# Design review: a minibinder against a DUF2987 domain-containing protein

The target is a DUF2987 domain-containing protein from Pseudoalteromonas xiamenensis.

Target sequence: MKSSIIGLSLMVLAPIANASEFVVSYDGFYDRLKVMDKGQYEYAQINFYLVDSVTLKPCEIRSGKLITENNSLPLSYTENAQLLLPLDKQLDADKAVIVVEPQNPAHECQLKMQMEAPSIKLKQLNTAVVKQVNDEFDDLLTNLSGFFIGKLLSFLLPSQKGIQIEFEDEVDIPGALCESKTCKISMENNFDLNALKNAEVEIKNIVPWIAN

Starting binder: MFEKAFEELLEFLRSKGIPVDNAHKNLPKVVKSEEDRREFLKNYKELSSEPLSKEVENLLFFLKALLVGQRQ

Co-folded model of the target and the binder:
């Protein structure tokens, strides 16, 4: 008669995942989203992204919530970690909190607030549109930074010299500084967009051109 | 003095993780007169008074986020 002793299972503890939460009050976002709504910008947008503090690549988001005392609502986001925040006076009044769980530890992530004009197609692009986008970026920057920190902290802001157009492929624009798929256009220089009229290349995005 | 207060502000901003790369280059463009210097010192004192108000904390948080967005 043989007795079998059941062996103890060796539990190998998995490394503790450093999943942590990125937590921020909604009211700061509400104030900035109101600037967008009141400004009625045709092209300029402010978009919020969660990015790695060192590489600035997206911090992939696992989950997101808007939490109040009485409610928990899902927060929408994109695969490149854009936060899709509603403009909601009730969430502001209820002192909502945004809770995001990134794939990587939250302390390795930071918020990025990007001014951009992502909706413009090549066929819409002309000198008037370029100047309007530049003016909208200038106005938006002023409104976002100006009210408490107006003149006091404006010395921290980089100089905007114009706009930067990102293309799907390489292009050349006479009068612009083009490198690879990006062209920087100064409002102080003459530039010739006629070279693009028959191009088979599309616009990926437009962002402010930051000198220095 | 003003110069000391300016350097203290920069260290405060750095302690909050805010990039200050443009500070010395841009300061003469913003602070040109004695009136500007006095206004700067007044606002610096309010900005750096601990504990920070919620409004100031939000401003600094979003200023940092904006400056991150301009680094390309």
């Amino acid at each position: 008669m043989k007795s079998s002793i059941i062996g103890l299972s060796l539990m190998v503890l998995a490394p503790i995942a450093n999943a942590s939460e990125f937590v921020v009050s909604y009211d700061g976002f509400y104030d900035r989203l109101k600037v967008m709504d009141k400004g009625q910008y045709e092209y300029a947008q402010i978009n919020f992204y969660l990015v790695d503090s060192v590489t600035l690549k997206p911090c992939e988001i696992r989950s997101g919530k808007l939490i109040t005392e009485n409610n928990s609502l899902p927060l929408s986001y994109t695969e490149n970690a854009q936060l899709l925040l509603p403009l909601d006076k009730q969430l502001d009044a209820d002192k909502a909190v945004i809770v995001v769980e990134p794939q990587n530890p939250a302390h390795e992530c930071q918020l990025k607030m990007q001014m951009e004009a992502p909706s413009i197609k090549l066929k819409q692009l002309n000198t008037a549109v370029v100047k309007q986008v530049n003016d909208e970026f200038d106005d938006l920057l002023t409104n976002l930074s100006g009210f408490f920190i107006g003149k006091l902290l404006s010395f921290l802001l980089p100089s905007q010299k114009g706009i930067q157009i990102e293309f799907e492929d390489e292009v050349d624009i006479p009068g612009a500084l083009c490198e690879s798929k990006t062209c920087k256009i100064s409002m102080e220089n003459n530039f010739d967009l006629n070279a693009l009229k028959n191009a088979e290349v599309e616009i990926k995005n437009i962002v402010p051109w930051i000198a220095n | 003095m003003f110069e000391k207060a300016f350097e203290e502000l920069l260290e405060f901003l750095r302690s909050k993780g805010i990039p200050v790369d443009n500070a010395h280059k841009n300061l003469p463009k913003v602070v040109k007169s004695e009136e500007d210097r006095r206004e700067f010192l007044k606002n610096y004192k309010e900005l750096s008074s601990e504990p920070l108000s919620k409004e100031v904390e939000n401003l600094l948080f979003f200023l940092k986020a904006l400056l991150v967005g301009q680094r390309q």

All structures and outcomes here are computed from a structural model, so they are plausible predictions that no measurement has verified.

## Trial 1: Val30His, Leu59Ala and Ala65Asp

With Val30His, Leu59Ala and Ala65Asp in the starting binder, the first parent, the modelled interface deteriorates sharply. His30 adds a hydrogen bond to target Ser154, but the shorter Ala59 loses target Phe148. On helix 4, Ala65 lies against target Leu111 and Lys112 and forms a backbone hydrogen bond with Met113; Asp65 merely touches Met113. A carboxylate may fit this close approach poorly, though the mutations are not tested separately.

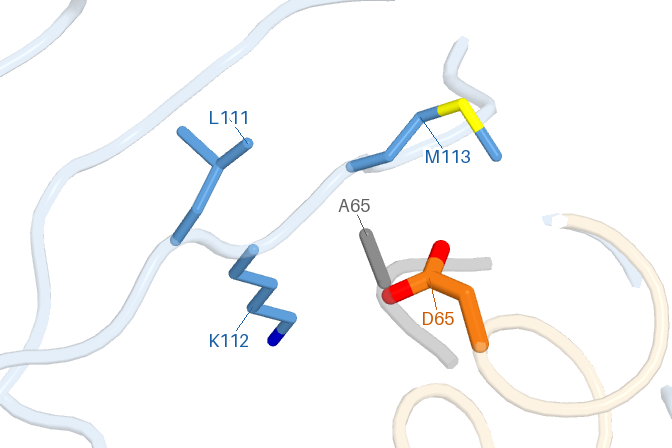
Ala65Asp beside target Leu111, Lys112 and Met113, with the old side chain gray, the new one orange and target residues blue. Here and below, any dashes link polar atoms that lie close in one sampled model; some don't hold up in repeat predictions, and the text doesn't count them.

## Trial 2: Phe62Leu

Phe62Leu reduces predicted binding. In the parent, this helix 4 ring sits among target Gly28, Phe29, Arg32, Phe48 and Leu111. Leucine gives up those neighbours and touches target Leu144 instead. Hydrophobicity alone seems insufficient here, and the broad, flat ring probably fills the site better.

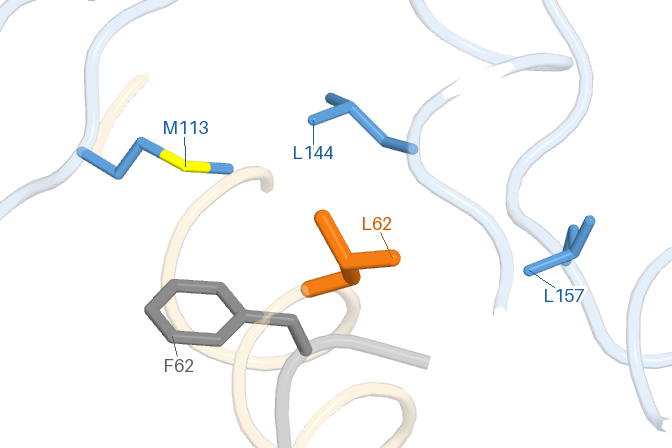
Phe62Leu, with the old binder laid onto the new pose, near target Met113, Leu144 and Leu157.

## Trial 3: Tyr44Phe, Phe62Leu and Leu66Met

Combining Tyr44Phe, Phe62Leu and Leu66Met leaves predicted binding reduced. Binder position 44 only grazes target Leu152 with either ring, while Met66 keeps target Met113 and adds Phe148 and Leu157. Leu62 now stays by target Gly28, Phe29 and Arg32 but misses Phe48 and Leu111. Given trial 2, the missing ring at 62 is the likeliest cost.

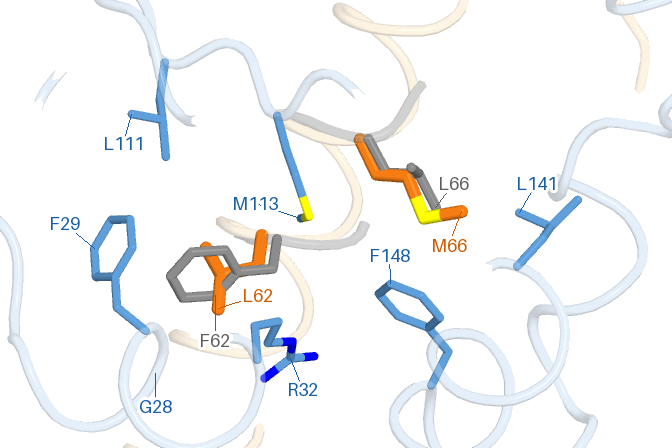
Phe62Leu and Leu66Met among target Gly28, Phe29, Arg32, Met113 and Phe148.

## Trial 4: Val68Ile

The modelled interface deteriorates with Val68Ile, late in helix 4. Both side chains rest against target Gln110 and Lys112, so the local contacts do not explain the result. Farther away, binder Leu13 and Asn22 lose target Leu156, which may reflect a small change in seating.

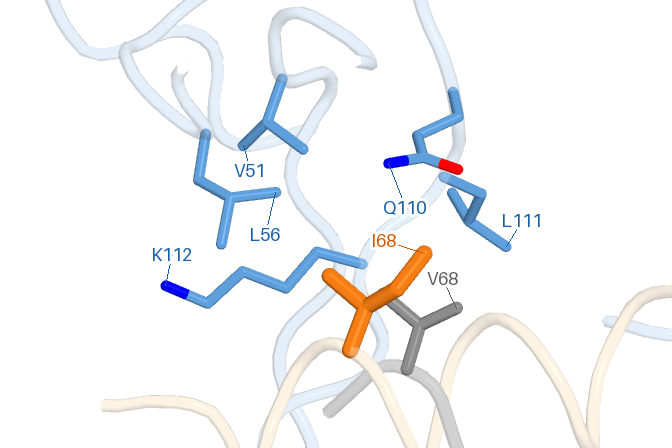
Val68Ile near target Val51, Leu56, Gln110 and Lys112.

## Trial 5: Phe6Tyr, Leu10Val and Lys29Ile

Phe6Tyr, Leu10Val and Lys29Ile together greatly reduce predicted binding. In the parent, Phe6 and Leu10 of helix 1 both meet target Phe155, while Lys29 of helix 2 brushes target Ser159. The variant cannot be placed reliably, so its contacts are unknown. Adding a hydroxyl and shortening a leucine could spoil the nonpolar pocket that receives Phe155.

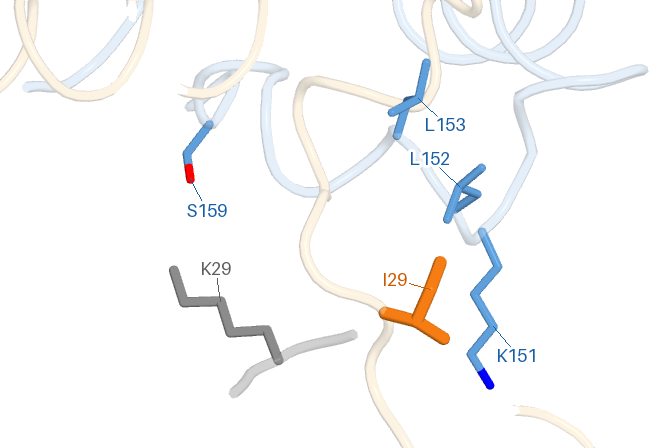
Lys29Ile, with the variant laid onto the parent's pose, shown with target Lys151, Leu152, Leu153 and Ser159.

## Trial 6: Asn22Val, Glu46Phe and Leu66Phe

With Asn22Val, Glu46Phe and Leu66Phe, the modelled interface deteriorates markedly. Val22 cannot replace the hydrogen bond from the binder's loop asparagine to the backbone of target Leu156, and Phe46 finds no lasting partner. Phe66 reaches beyond target Met113 to Met115, Leu141, Leu144 and Leu153. However, the pose shifts, and binder Leu10, Leu13 and Val20 lose their hold on target Phe155 or Leu156. Richer packing at one site can accompany a poorer overall fit.

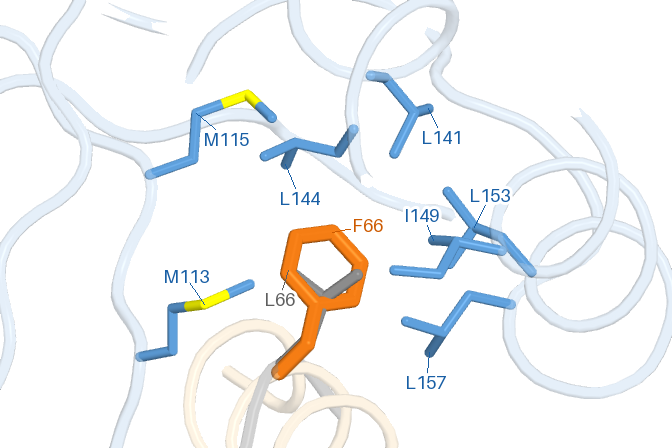
Leu66Phe among target Met113, Met115, Leu141, Leu144 and Leu153.

## Trial 7: Val20Gln, Leu27Met and Phe62Tyr

Predicted binding is greatly reduced by Val20Gln, Leu27Met and Phe62Tyr. Tyr62 retains the phenylalanine's neighbours, but Gln20 loses target Leu156, Met27 loses target Phe155, and the binder moves. Disturbed hydrophobic packing around that target pair is a plausible cause, although the new hydroxyl at 62 could also contribute.

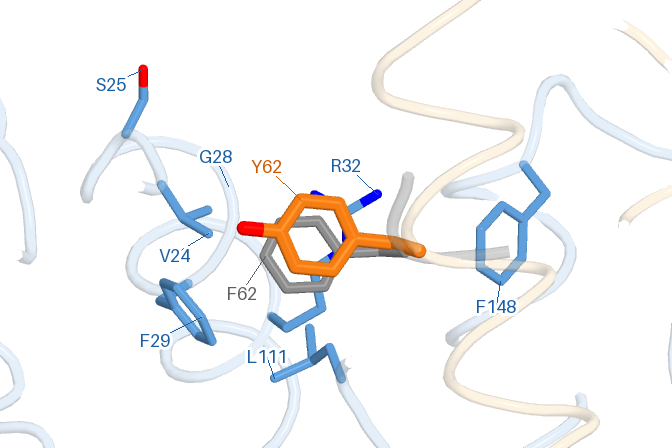
Phe62Tyr among target Gly28, Phe29, Arg32 and Leu111.

## Trial 8: Val56Asp

Val56Asp improves predicted binding, and the variant becomes the parent. Val56, on helix 4, has no persistent target contact, whereas aspartate forms a salt bridge with target Lys151. Helix 3 contacts also rearrange, with binder Phe40 gaining target Phe155 and binder Leu47 losing target Leu152. The benefit probably comes from giving an idle position a complementary charge.

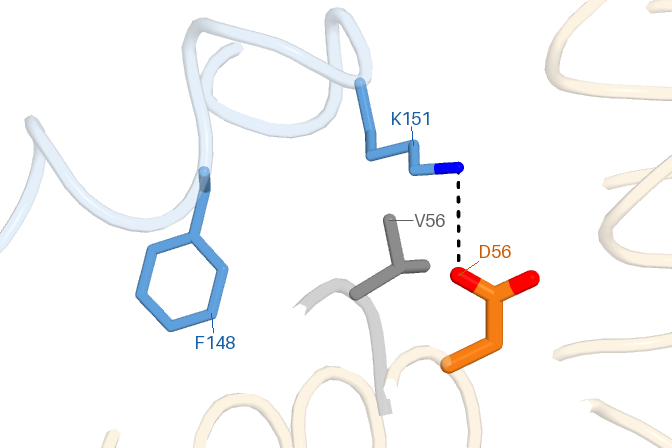
Val56Asp beside target Phe148 and Lys151.

## Trial 9: Asn22Val, Asn26Ser and Glu46Phe

On adding Asn22Val, Asn26Ser and Glu46Phe, the modelled interface deteriorates severely. In this parent, Asn22 hydrogen-bonds to the target backbone at Leu156, Asn26 does so at Phe155 and Leu157, and Glu46 pairs with target Lys151. None of the replacements holds a stable contact, and the pose changes. These directional polar interactions likely help set the binder's alignment, though their individual shares are unresolved.

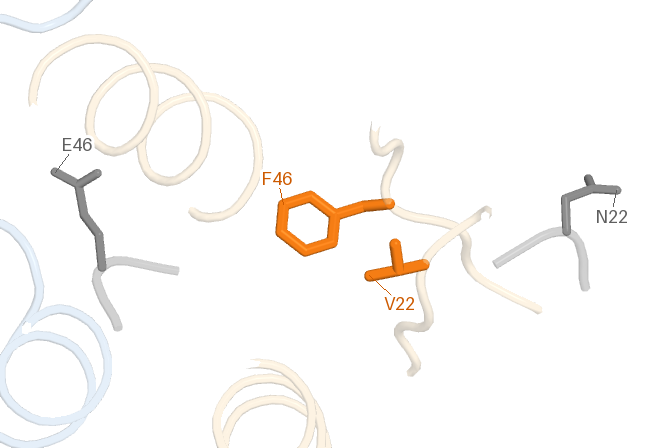
Asn22Val and Glu46Phe, with the old binder laid onto the new pose and no target residue near enough to draw.

## Trial 10: Leu59Asp

The modelled interface improves with Leu59Asp, which is carried forward. The parent's Leu59, on helix 4, touches target Phe147, Phe148, Lys151 and Leu153. Aspartate lies against Phe147 and Ile149, forms a salt bridge with target Arg32 and accepts a hydrogen bond from the Ile149 backbone. The site looks hydrophobic from the leucine's contacts, yet it offers a charge and a backbone donor that probably repay the cost of desolvating a carboxylate.

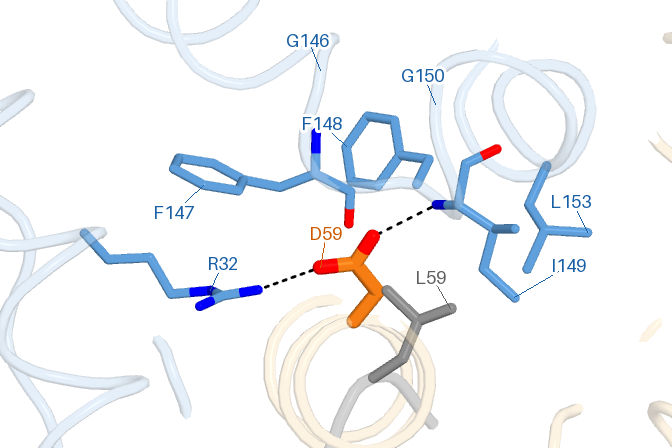
Leu59Asp with target Arg32, Phe147, Phe148 and Ile149.

## Trial 11: His24Arg, Phe61Leu and Leu63Ile

Together, His24Arg, Phe61Leu and Leu63Ile improve predicted binding, and all three enter the parent. Position 24 has no consistent target contact before or after. Leu61 only skims target Val24 and Leu111, where the ring engaged both along with Phe22, and Ile63 keeps target Phe148, Leu153 and Leu156. These local contacts do not account for the gain. Elsewhere, binder Asn26 gains a hydrogen bond to target Asn212 and binder Lys29 meets target Pro158, but no single mutation can be credited.

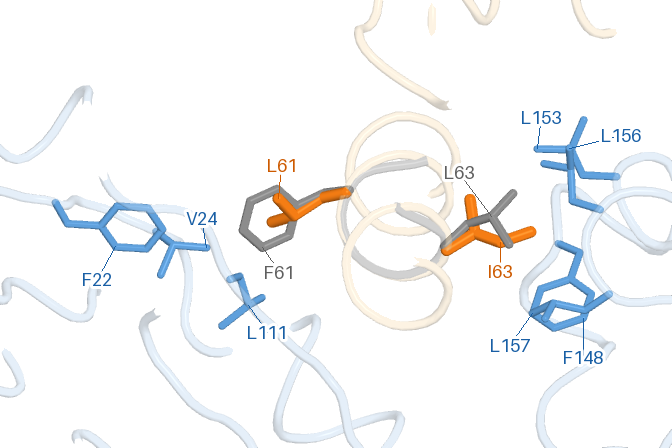
Leu63Ile and Phe61Leu with target Phe22, Val24, Leu111, Phe148, Leu153 and Leu156.

## Trial 12: Leu13Trp, Leu47Ile and Gln70Val

Leu13Trp, Leu47Ile and Gln70Val reduce predicted binding substantially. Ile47 and Val70 keep their predecessors' partners. On helix 1, Trp13 trades target Leu153 and Phe155 for Leu152 and Leu156, while binder Leu9 and Leu10 lose Leu153 and Phe155, respectively. The bulky indole may disrupt this closely fitted cluster, though it is not tested alone.

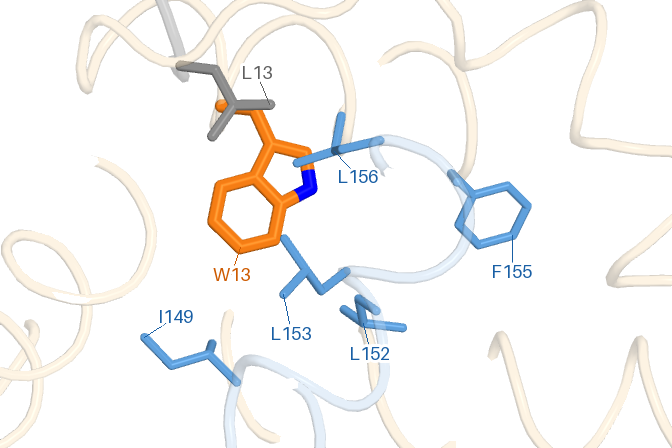
Leu13Trp among target Leu152, Leu153, Phe155 and Leu156.

## Trial 13: Asp59Leu

Predicted binding is reduced when Asp59Leu restores the starting residue. Leucine contacts target Phe148 and Leu153 but can neither pair with Arg32 nor hydrogen-bond to the Ile149 backbone. This supports the reading of trial 10 in a newer background: polar partners seem worth more here than nonpolar packing.

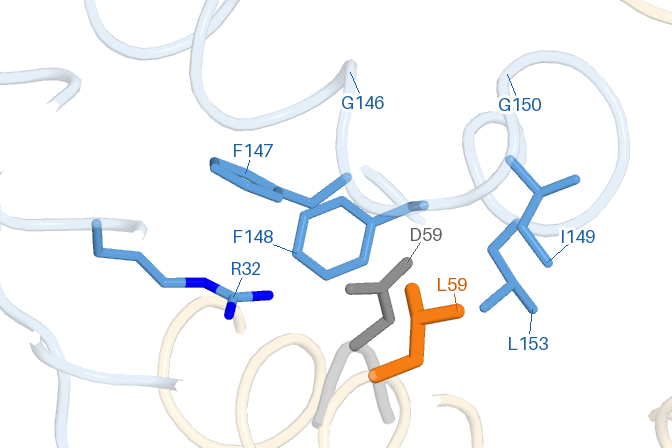
Asp59Leu with target Arg32, Phe148, Ile149 and Leu153.

## Trial 14: Leu67Trp

With Leu67Trp, the modelled interface deteriorates sharply. The helix 4 tryptophan retains target Leu156 and Leu157, adds Pro158 and hydrogen-bonds to the Leu156 backbone. Meanwhile, binder Leu10 and Leu13 lose target Phe155, and binder Lys25 loses its packing against target Asn212. The large ring probably makes its own contacts at the expense of the surrounding fit.

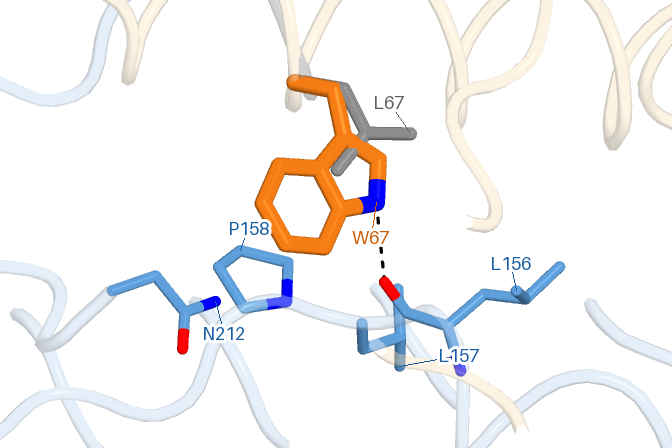
Leu67Trp beside target Leu156, Leu157, Pro158 and Asn212.

## Trial 15: Asp59Thr

Asp59Thr reduces predicted binding. Threonine touches target Phe148 and reproduces neither the salt bridge to Arg32 nor the hydrogen bond to Ile149. Being small and polar is apparently not enough; as with leucine, the result points to the carboxylate itself.

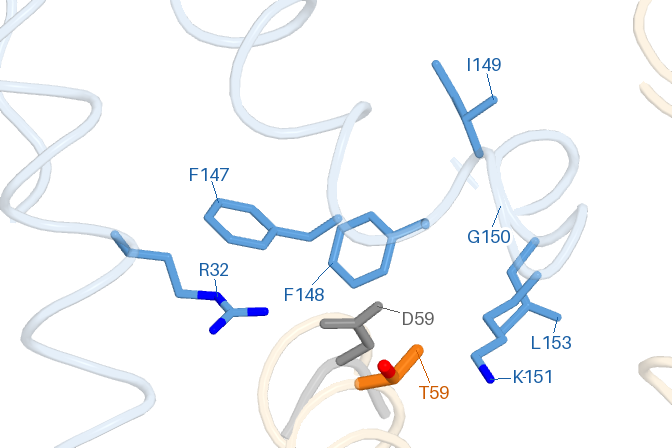
Asp59Thr with target Arg32, Phe147, Phe148 and Ile149.

## Trial 16: Gln72Met

Predicted binding is essentially unchanged by Gln72Met, and the parent is retained. The binder's last residue makes only glancing contact, with target Gln114 as glutamine and with target Leu56 and Glu166 as methionine. This loose end seems to contribute little with either side chain.

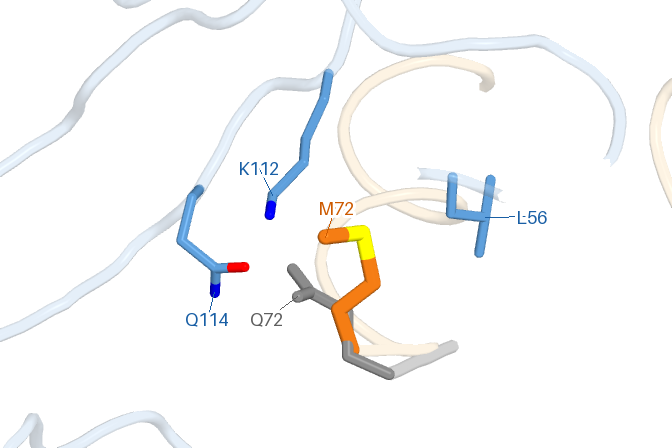
Gln72Met near target Leu56, Lys112 and Gln114.

## Trial 17: Leu9Ala

The modelled interface deteriorates with Leu9Ala. In the parent, Leu9 of helix 1 spans target Leu152, Leu153 and Phe155. Alanine keeps none of these contacts, and binder Leu13 also loses Phe155. A methyl group is probably too short to cover this hydrophobic surface.

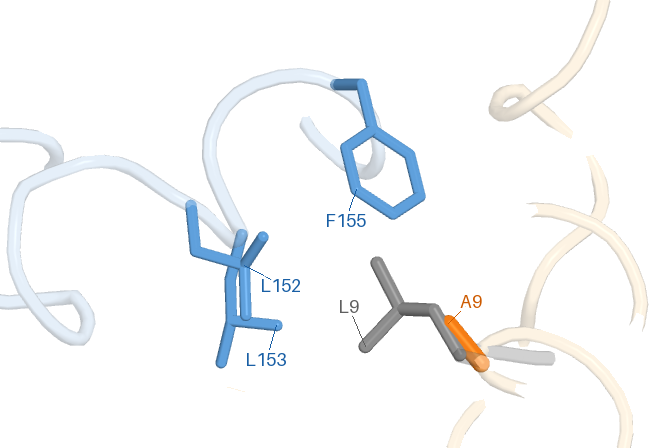
Leu9Ala beside target Leu152, Leu153 and Phe155.

## The final design: His24Arg, Val56Asp, Leu59Asp, Phe61Leu and Leu63Ile

The best design is the variant from trial 11, which also carries the mutations of trials 8 and 10. Its predicted binding is greatly improved over the start, and its interface is modelled with confidence.

Final binder: MFEKAFEELLEFLRSKGIPVDNARKNLPKVVKSEEDRREFLKNYKELSSEPLSKEDENDLLFIKALLVGQRQ

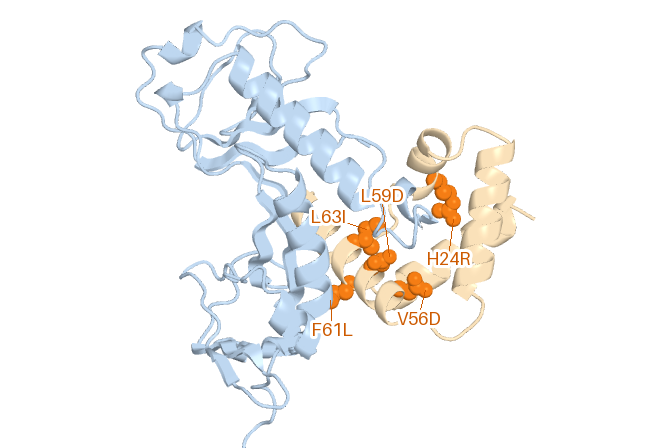
The final complex, with the target pale blue, the binder pale orange and the side chains that differ from the start as orange spheres.

## What this target wants from a binder

The predictions favor a fitted hydrophobic pocket for target Phe155, built from binder Phe6, Leu9, Leu10, Leu13, Ala23, Leu27, Val30 and Phe40, with Asn26 hydrogen-bonding to the target backbone. Along helix 4, they favor phenylalanine at 62 against target Phe29, Phe48 and Leu111, and medium aliphatic side chains at 63, 66 and 67. Alanine at 65 appears to suit the backbone pairing with target Met113, and valine fares better than isoleucine at 68.

The clearest polar preference is aspartate at binder position 59, facing target Arg32 and the Ile149 backbone. Aspartate at 56 is also favored, although in the final model it rests against Ile149 and its earlier salt bridge to target Lys151 is absent.

The predictions argue against shrinking binder Leu9 or Phe62 and against tryptophan at 67. Less certainly, because those mutations come in groups, they disfavor bulky rings at 13 and 66, a charge at 65, and replacing Asn22 or Asn26. Extra local contacts deserve caution when they come with a shifted pose or a looser modelled grip around target Phe155 and Leu156.